The target is a Rieske Fe-S protein from Bacteroidota.

Target sequence: MDRKEFLRLMGGSCLAAAGITTFFSGCTSIHKVSALISDNKLKLSKSEFSTDQEKLLEVVLVRATSLAFPIALYRINPKEYIALWMECTHKGCEVNAQPNYLVCPCHGSEFDSKGNVLQGPAETNLKTFNTSTDHENIYIHL

Starting nanobody, numbered sequentially along the chain: EVQLVESGGGLVQAGGSLRLSCVASGITISGRFLAWYRQPPGNERDWVATIGPDRTYYADSVKGRFTVSRDNAKNTLYLQMNSLEPEDTATYYCWDNSSRIWGQGTLVTVSS

Backbone model:
């Protein structure tokens, strides 16, 4: 396999350093999607979690123009997703989503990928939204 | 007037190291929550690290490679970046929670 074929196969994935296997694309940046609100839902394709390689992303950020905060959309399995409102429950800062947890940069609150408080000063879980799927898409019910 | 001024960016080869500085004026950084963010070319700003009074916090992509620290006497926030990868290429910004002020940014380019 030559370099051009390797790069095409790795398109949209993280390029691994020598001796380390990682997926390129999203290794250093959290994937962000702009979505439109229609019928009080946000719709995005399941392919937003794809990297053209074998491993899917764990989280995608969904932003819409009329929403004050993004929504962290965590993938559990092909049919089950968790949607978290990214407003910290302590003092309303935007939290930073990571594959397995969220951190508020304002006062250091931490939340798990289900929105449960792991570390104060926040005392209440993140707001969640119901989700549904079909074969191709994920719907976040606002 | 609050100002944050980043410096120390530049061109570095993969595997290399850089230390970024953020000098604050108009505020005292001691005890504050301060953060580093970065904006890769053509992308939105991503969180990198936060320093609070007692703890530090890191994005998963930089844990073990980057260290945030502060020098209260110099009123300066630092980001030590080791084992740099091309994906770390971005403009790096410091941010102060209390004032909601951003610095102007310093460009880091990591070549393969």

All structures and binding effects described here are computed, and none has been measured.

The first design changes the binder's tyrosine 57 to arginine. This CDR2 tyrosine rests against the target's Val103, Gly108 and Glu110 and hydrogen-bonds to the Gly108 backbone. The predicted result is a large loss of binding relative to the starting design, which remains the reference, or best design so far. No reliable bound arrangement emerges. Arginine might pair with Glu110, but a flexible, charged chain is probably a poor substitute for a flat ring on this patch.

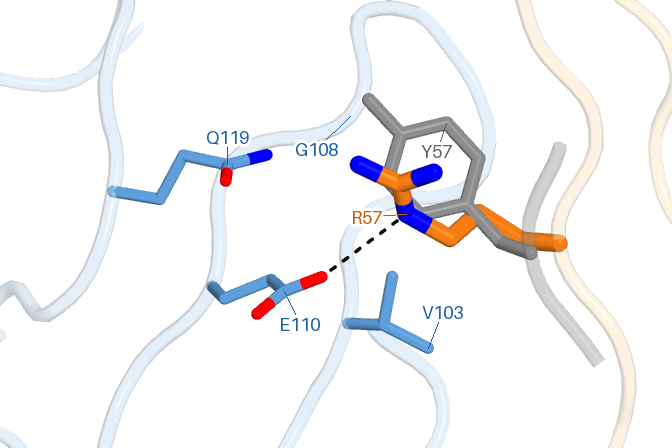
Tyrosine 57 to arginine, with the old side chain in gray, the new one in orange and the target's Val103, Gly108, Glu110 and Gln119 in blue. In every panel, a dashed line is a polar contact in that particular model; the text counts only contacts that most of the models share.

The next design combines phenylalanine 33 to arginine, glycine 52 to alanine and arginine 55 to lysine. Phe33, in CDR1, lies against the target's Cys106 and His107. In CDR2, Gly52 has no lasting contact, while Arg55 hydrogen-bonds to the target's Gln119. The computed strength of binding shrinks sharply, and the binder finds no dependable placement. Losing the ring at 33 is one possible cause, but the three effects cannot be separated.

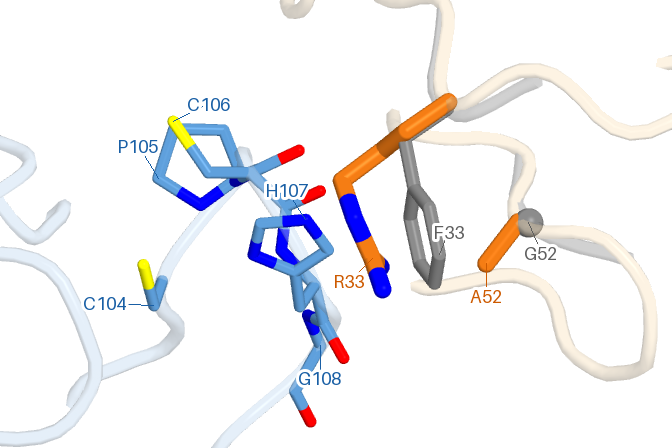
Phenylalanine 33 to arginine and glycine 52 to alanine, overlaid on the reference pose near target residues Cys104 to Gly108.

Another design joins phenylalanine 33 to tryptophan, arginine 55 to serine and arginine 100 to glutamine. Besides the contacts of Phe33 and Arg55, this involves a CDR3 arginine that only grazes the target's Cys93 and Cys106. Following these replacements, the target is expected to be bound far worse than by the reference. With no trustworthy complex to inspect, no single replacement can be blamed.

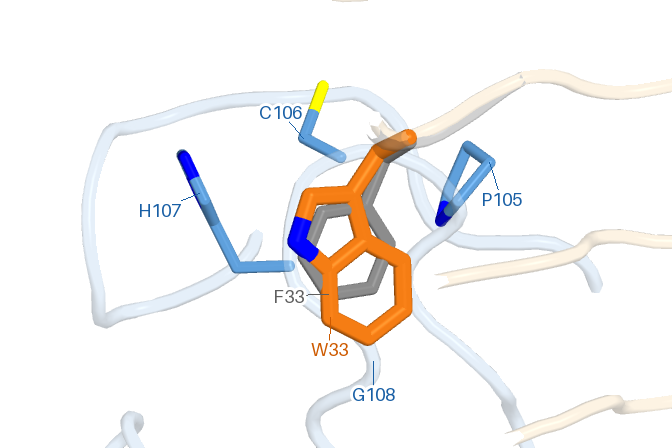
Phenylalanine 33 to tryptophan, overlaid on the reference pose beside target residues Pro105 to Gly108.

Phenylalanine 33 to tryptophan is then made alone, at the ring that meets the target's Cys106 and His107. Relative to the reference, it is predicted to favor complex formation, and this design becomes the reference. Trp33 keeps both contacts and also reaches Gly108, so the larger ring probably covers the loop more fully. The binder's Tyr57 gains a hydrogen bond to Glu110, while its Arg55 and Lys63 lose theirs to Gln119 and Tyr101. The preceding loss therefore seems to have required the replacement at 55, at 100, or both.

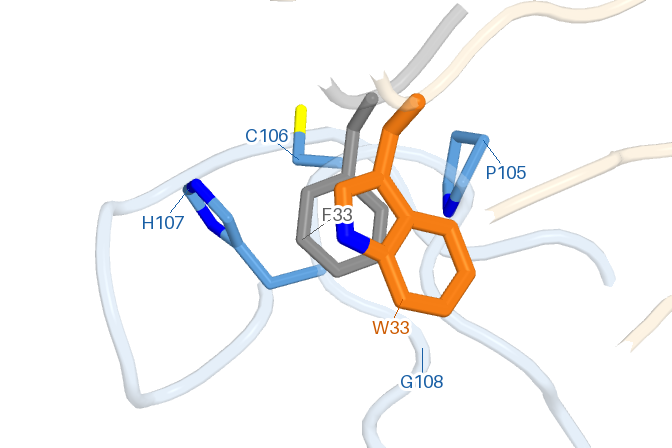
Phenylalanine 33 to tryptophan beside the target's Pro105, Cys106, His107 and Gly108.

In CDR3, tryptophan 95 to phenylalanine alters a ring that sits against the target's Pro105 and Cys106. With this replacement, the modelled binder appears to hold the target much less tightly, and its position becomes uncertain. Proline associates well with aromatic faces, and the fit here may depend on the particular shape of the indole.

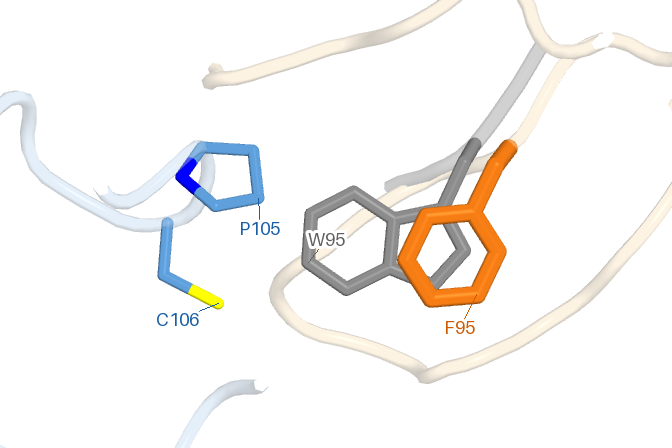
Tryptophan 95 to phenylalanine beside the target's Pro105 and Cys106.

Tyrosine 58 to lysine concerns a CDR2 residue whose backbone hydrogen-bonds to the target's Tyr101. The replacement leaves the binder about as sticky as before in the prediction, and the reference is kept. Lys58 makes the same bond, although the binder's Tyr57 loses one to Gln119. A contact made through the main chain plausibly leaves the side chain free to vary.

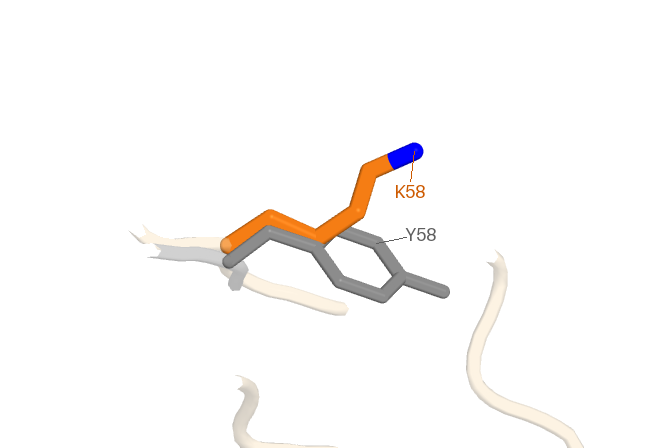
Tyrosine 58 to lysine, with no target residue near enough to be drawn.

The following design carries tryptophan 33 to arginine, tyrosine 57 to phenylalanine and serine 99 to glutamate. Trp33 covers the target's Cys106 to Gly108, Tyr57 hydrogen-bonds to Gly108, Glu110 and Gln119, and Ser99 in CDR3 has no regular partner. When binding is computed, the result is a large loss against the reference, with no convincing complex. Removing the indole or the tyrosine hydroxyl could each be costly, and the added negative charge is not tested separately.

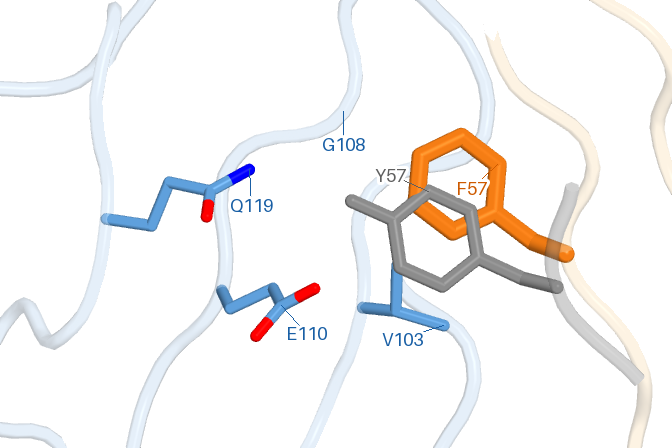
Tyrosine 57 to phenylalanine among the target's Val103, Gly108, Glu110 and Gln119.

Within CDR2, arginine 55 to glutamine, tyrosine 57 to leucine and tyrosine 58 to phenylalanine are made together. In the reference, Arg55 only brushes the target's His107, Gly108 and Gln119, Tyr57 is closely engaged beside it, and Tyr58 bonds through its backbone. Predicted binding strength falls steeply, and no clear pose is found. Leucine offers neither the ring nor the hydroxyl of Tyr57, which makes it a suspect, though an unproven one.

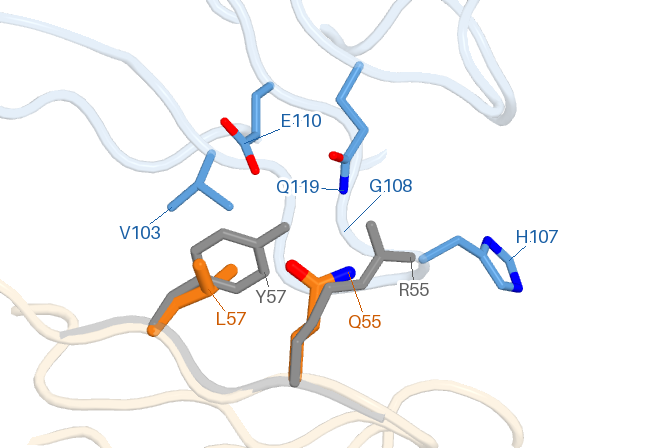
Tyrosine 57 to leucine and arginine 55 to glutamine, overlaid on the reference pose near the target's Val103, His107, Gly108, Glu110 and Gln119.

Tyrosine 57 to asparagine puts a small amide where the ring meets the target's Val103, Gly108 and Glu110. After this replacement, the target is predicted to be held far more weakly than by the reference, in no well-defined orientation. Asparagine can form hydrogen bonds, but it is probably too short to reach the same partners while covering Val103.

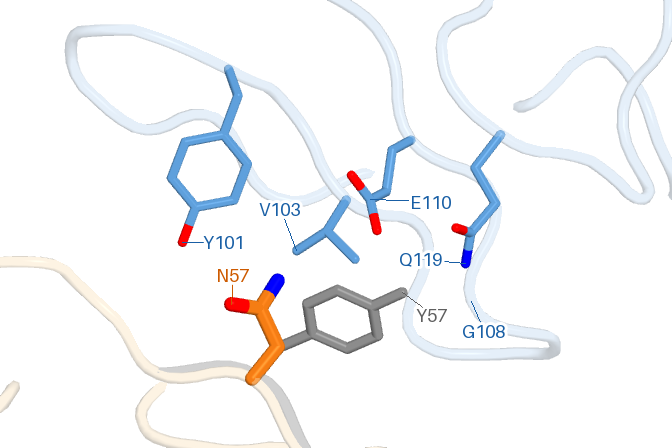
Tyrosine 57 to asparagine, overlaid on the reference pose near the target's Tyr101, Val103, Gly108, Glu110 and Gln119.

Arginine 55 to histidine changes only the side chain that skims the target's His107, Gly108 and Gln119. Relative to the reference, it seems in the calculation to strongly disfavor complex formation, and no credible pose remains. Such light contacts do not explain so large an effect. Arginine's reach or its guanidinium group may matter more than they suggest.

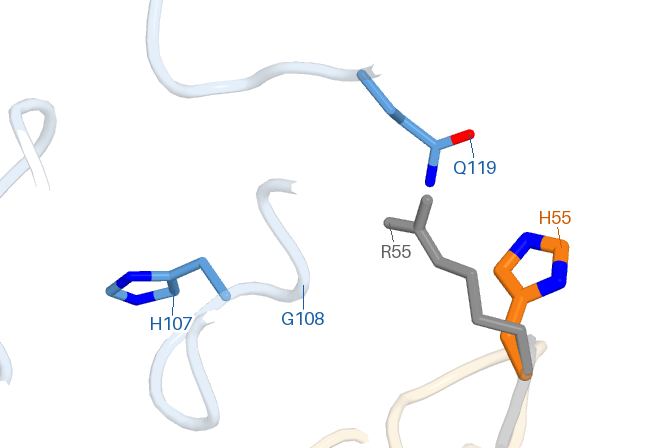
Arginine 55 to histidine, overlaid on the reference pose near the target's His107, Gly108 and Gln119.

Alanine 59 to valine enlarges a CDR2 residue in marginal contact with the target's Gln98. With valine, the binder is predicted to bind much less tightly and has no settled placement. A branched side chain may crowd this spot or disturb the neighboring binder residues 58 and 60, whose backbones both bond to the target.

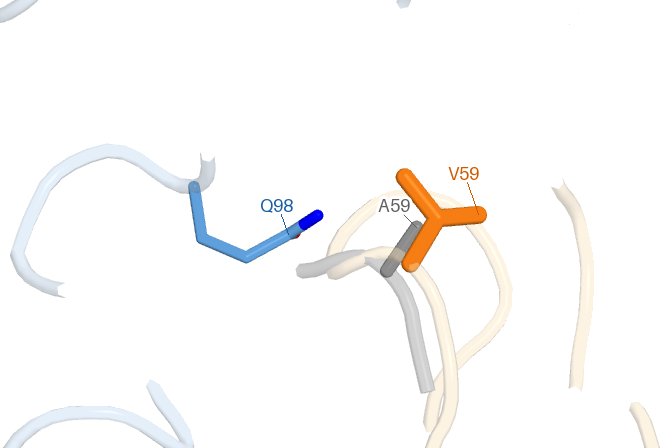
Alanine 59 to valine beside the target's Gln98.

Tryptophan 95 to isoleucine exchanges the ring on the target's Pro105 and Cys106 for an aliphatic group. This renders the modelled binder less sticky than the reference. Ile95 makes no sustained contact, and the binder's Asn97 shifts its hydrogen bond from the backbone of Cys106 to that of Pro105, against which it now also rests. Both substitutions at 95 suggest that the broad indole is needed, though the contacts do not explain why isoleucine costs less than phenylalanine.

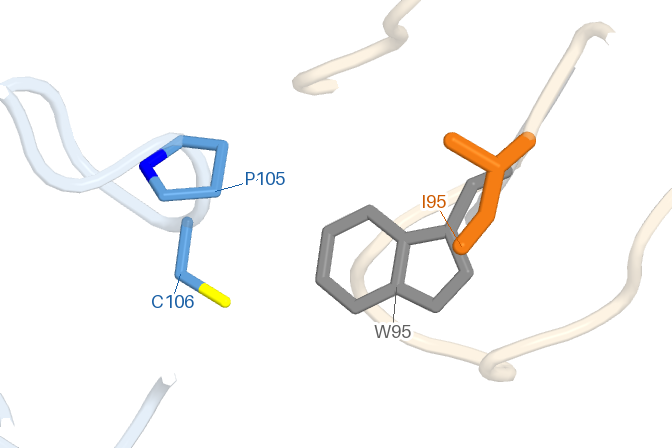
Tryptophan 95 to isoleucine beside the target's Pro105 and Cys106.

Tryptophan 33 to threonine places a small polar residue where the indole spans the target's Cys106, His107 and Gly108. The computed outcome is a large loss of binding relative to the reference, without a reliable complex. Since tryptophan outperforms phenylalanine and threonine does poorly, broad aromatic coverage is probably what this position supplies.

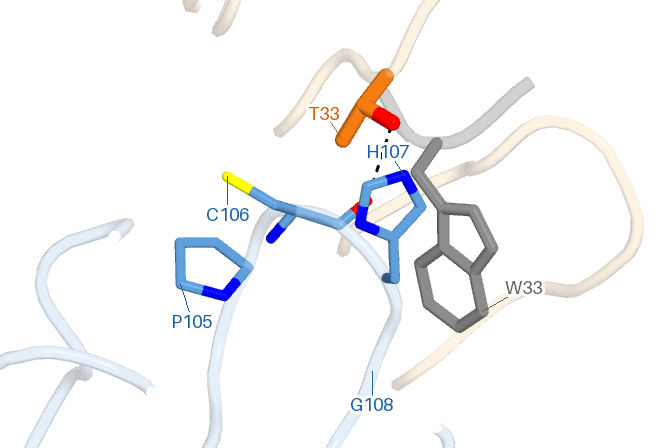
Tryptophan 33 to threonine beside target residues Pro105 to Gly108.

A further design combines tyrosine 58 to tryptophan, alanine 59 to glycine and asparagine 97 to serine. Tyr58 bonds through its backbone to the target's Tyr101, Ala59 grazes Gln98, and Asn97 in CDR3 touches Cys106 and hydrogen-bonds to its backbone. The predicted strength of binding grows, and this design becomes the reference, with all three replacements carried forward alongside Trp33. Each new residue keeps its predecessor's contacts. The binder's Arg55 now hydrogen-bonds to the Gly108 backbone and leans on Gln119, while Tyr57 gives up its bond to Gln119. Smaller residues at 59 and 97 may let the binder settle better, but no one replacement can be credited.

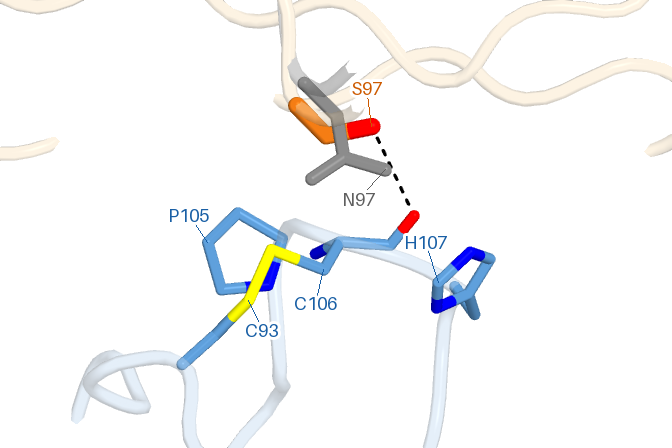
Asparagine 97 to serine near the target's Cys93, Pro105, Cys106 and His107.

Threonine 50 to leucine is next combined with arginine 55 to serine and serine 97 to asparagine. Thr50, in CDR2, touches the target's Pro105, Arg55 engages Gly108 and Gln119, and Ser97 bonds to Cys106. Following these replacements, the target is expected to be bound much worse than by the reference, and the pose is unresolved. Asn97 is compatible with earlier complexes, so crowding by leucine or the loss of arginine's reach seems the likelier cause.

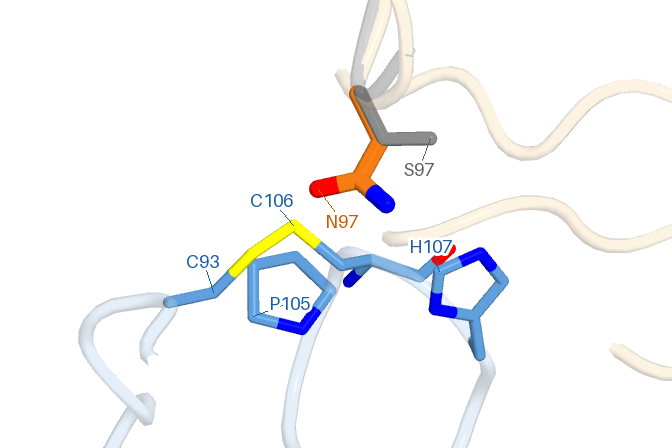
Serine 97 to asparagine, overlaid on the reference pose near the target's Cys93, Pro105, Cys106 and His107.

Tryptophan 33 to arginine, arginine 55 to lysine and serine 97 to asparagine together alter residues that meet the target's Cys106 to Gly108 and Gln119. Relative to the reference, the set is predicted to heavily disfavor complex formation, and no dependable arrangement appears. Lysine preserves the charge at 55 but not the guanidinium, and position 33 again loses its ring. Either could be responsible.

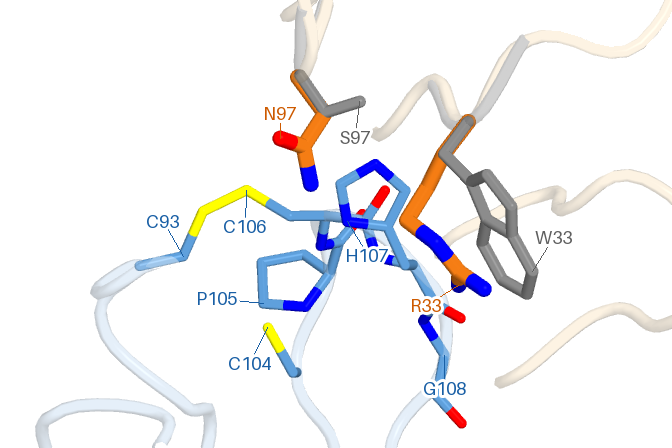
Tryptophan 33 to arginine and serine 97 to asparagine, overlaid on the reference pose near the target's Cys93 and Cys104 to Gly108.

Tyrosine 57 to glutamate changes the residue that covers the target's Val103 and hydrogen-bonds to Gly108 and Glu110. With glutamate, the binder appears in the model to bind far less tightly, and it cannot be placed with confidence. Repulsion from Glu110 may contribute, but positive and neutral replacements also lose heavily, so the missing phenolic ring is the more general explanation.

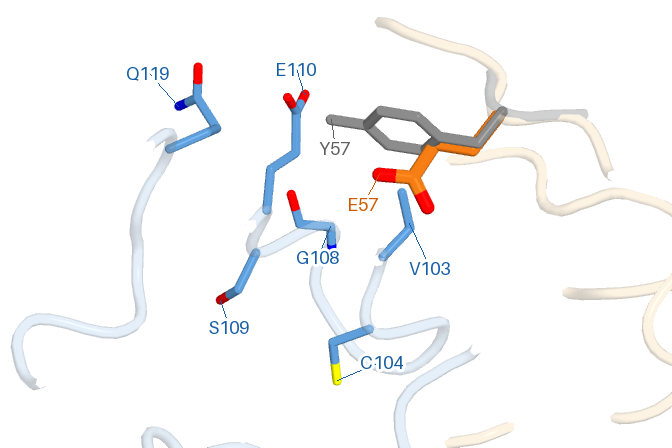
Tyrosine 57 to glutamate, overlaid on the reference pose near the target's Val103, Gly108, Glu110 and Gln119.

The best design overall carries phenylalanine 33 to tryptophan, tyrosine 58 to tryptophan, alanine 59 to glycine and asparagine 97 to serine. It is predicted to bind far better than the starting nanobody, although its interface is modelled with only moderate confidence.

Its sequence is: EVQLVESGGGLVQAGGSLRLSCVASGITISGRWLAWYRQPPGNERDWVATIGPDRTYWGDSVKGRFTVSRDNAKNTLYLQMNSLEPEDTATYYCWDSSSRIWGQGTLVTVSS

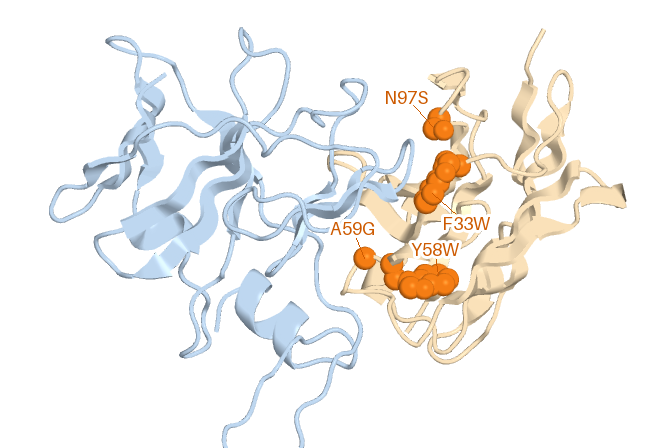
The final complex, with the target in pale blue, the binder in pale orange and the side chains that differ from the start as orange spheres.

For this target, the predictions favor broad aromatic side chains around the loop from Pro105 to Gly108. On the binder, that means tryptophan at 33, tryptophan at 95, and tyrosine at 57, which both covers the target's Val103 and hydrogen-bonds to Gly108 and Glu110. They also favor arginine at 55, since every design lacking it fares much worse, though only histidine is tested alone. Position 97 suits a small hydrogen-bonding residue facing the target's Cys106 backbone, and position 59 suits glycine or alanine. Position 58 acts through its backbone and accepts varied side chains.

The binder's framework completes the modelled interface, although it is not varied here. Its Glu44 and Asp46 form salt bridges with the target's Arg63 and Lys32, its Tyr37 and Trp47 meet Asn96, and its Asp60 backbone bonds to Gln98. The predictions argue against smaller or charged substitutes for the rings at 33, 57 and 95, against giving up Arg55, and against branched bulk at 59.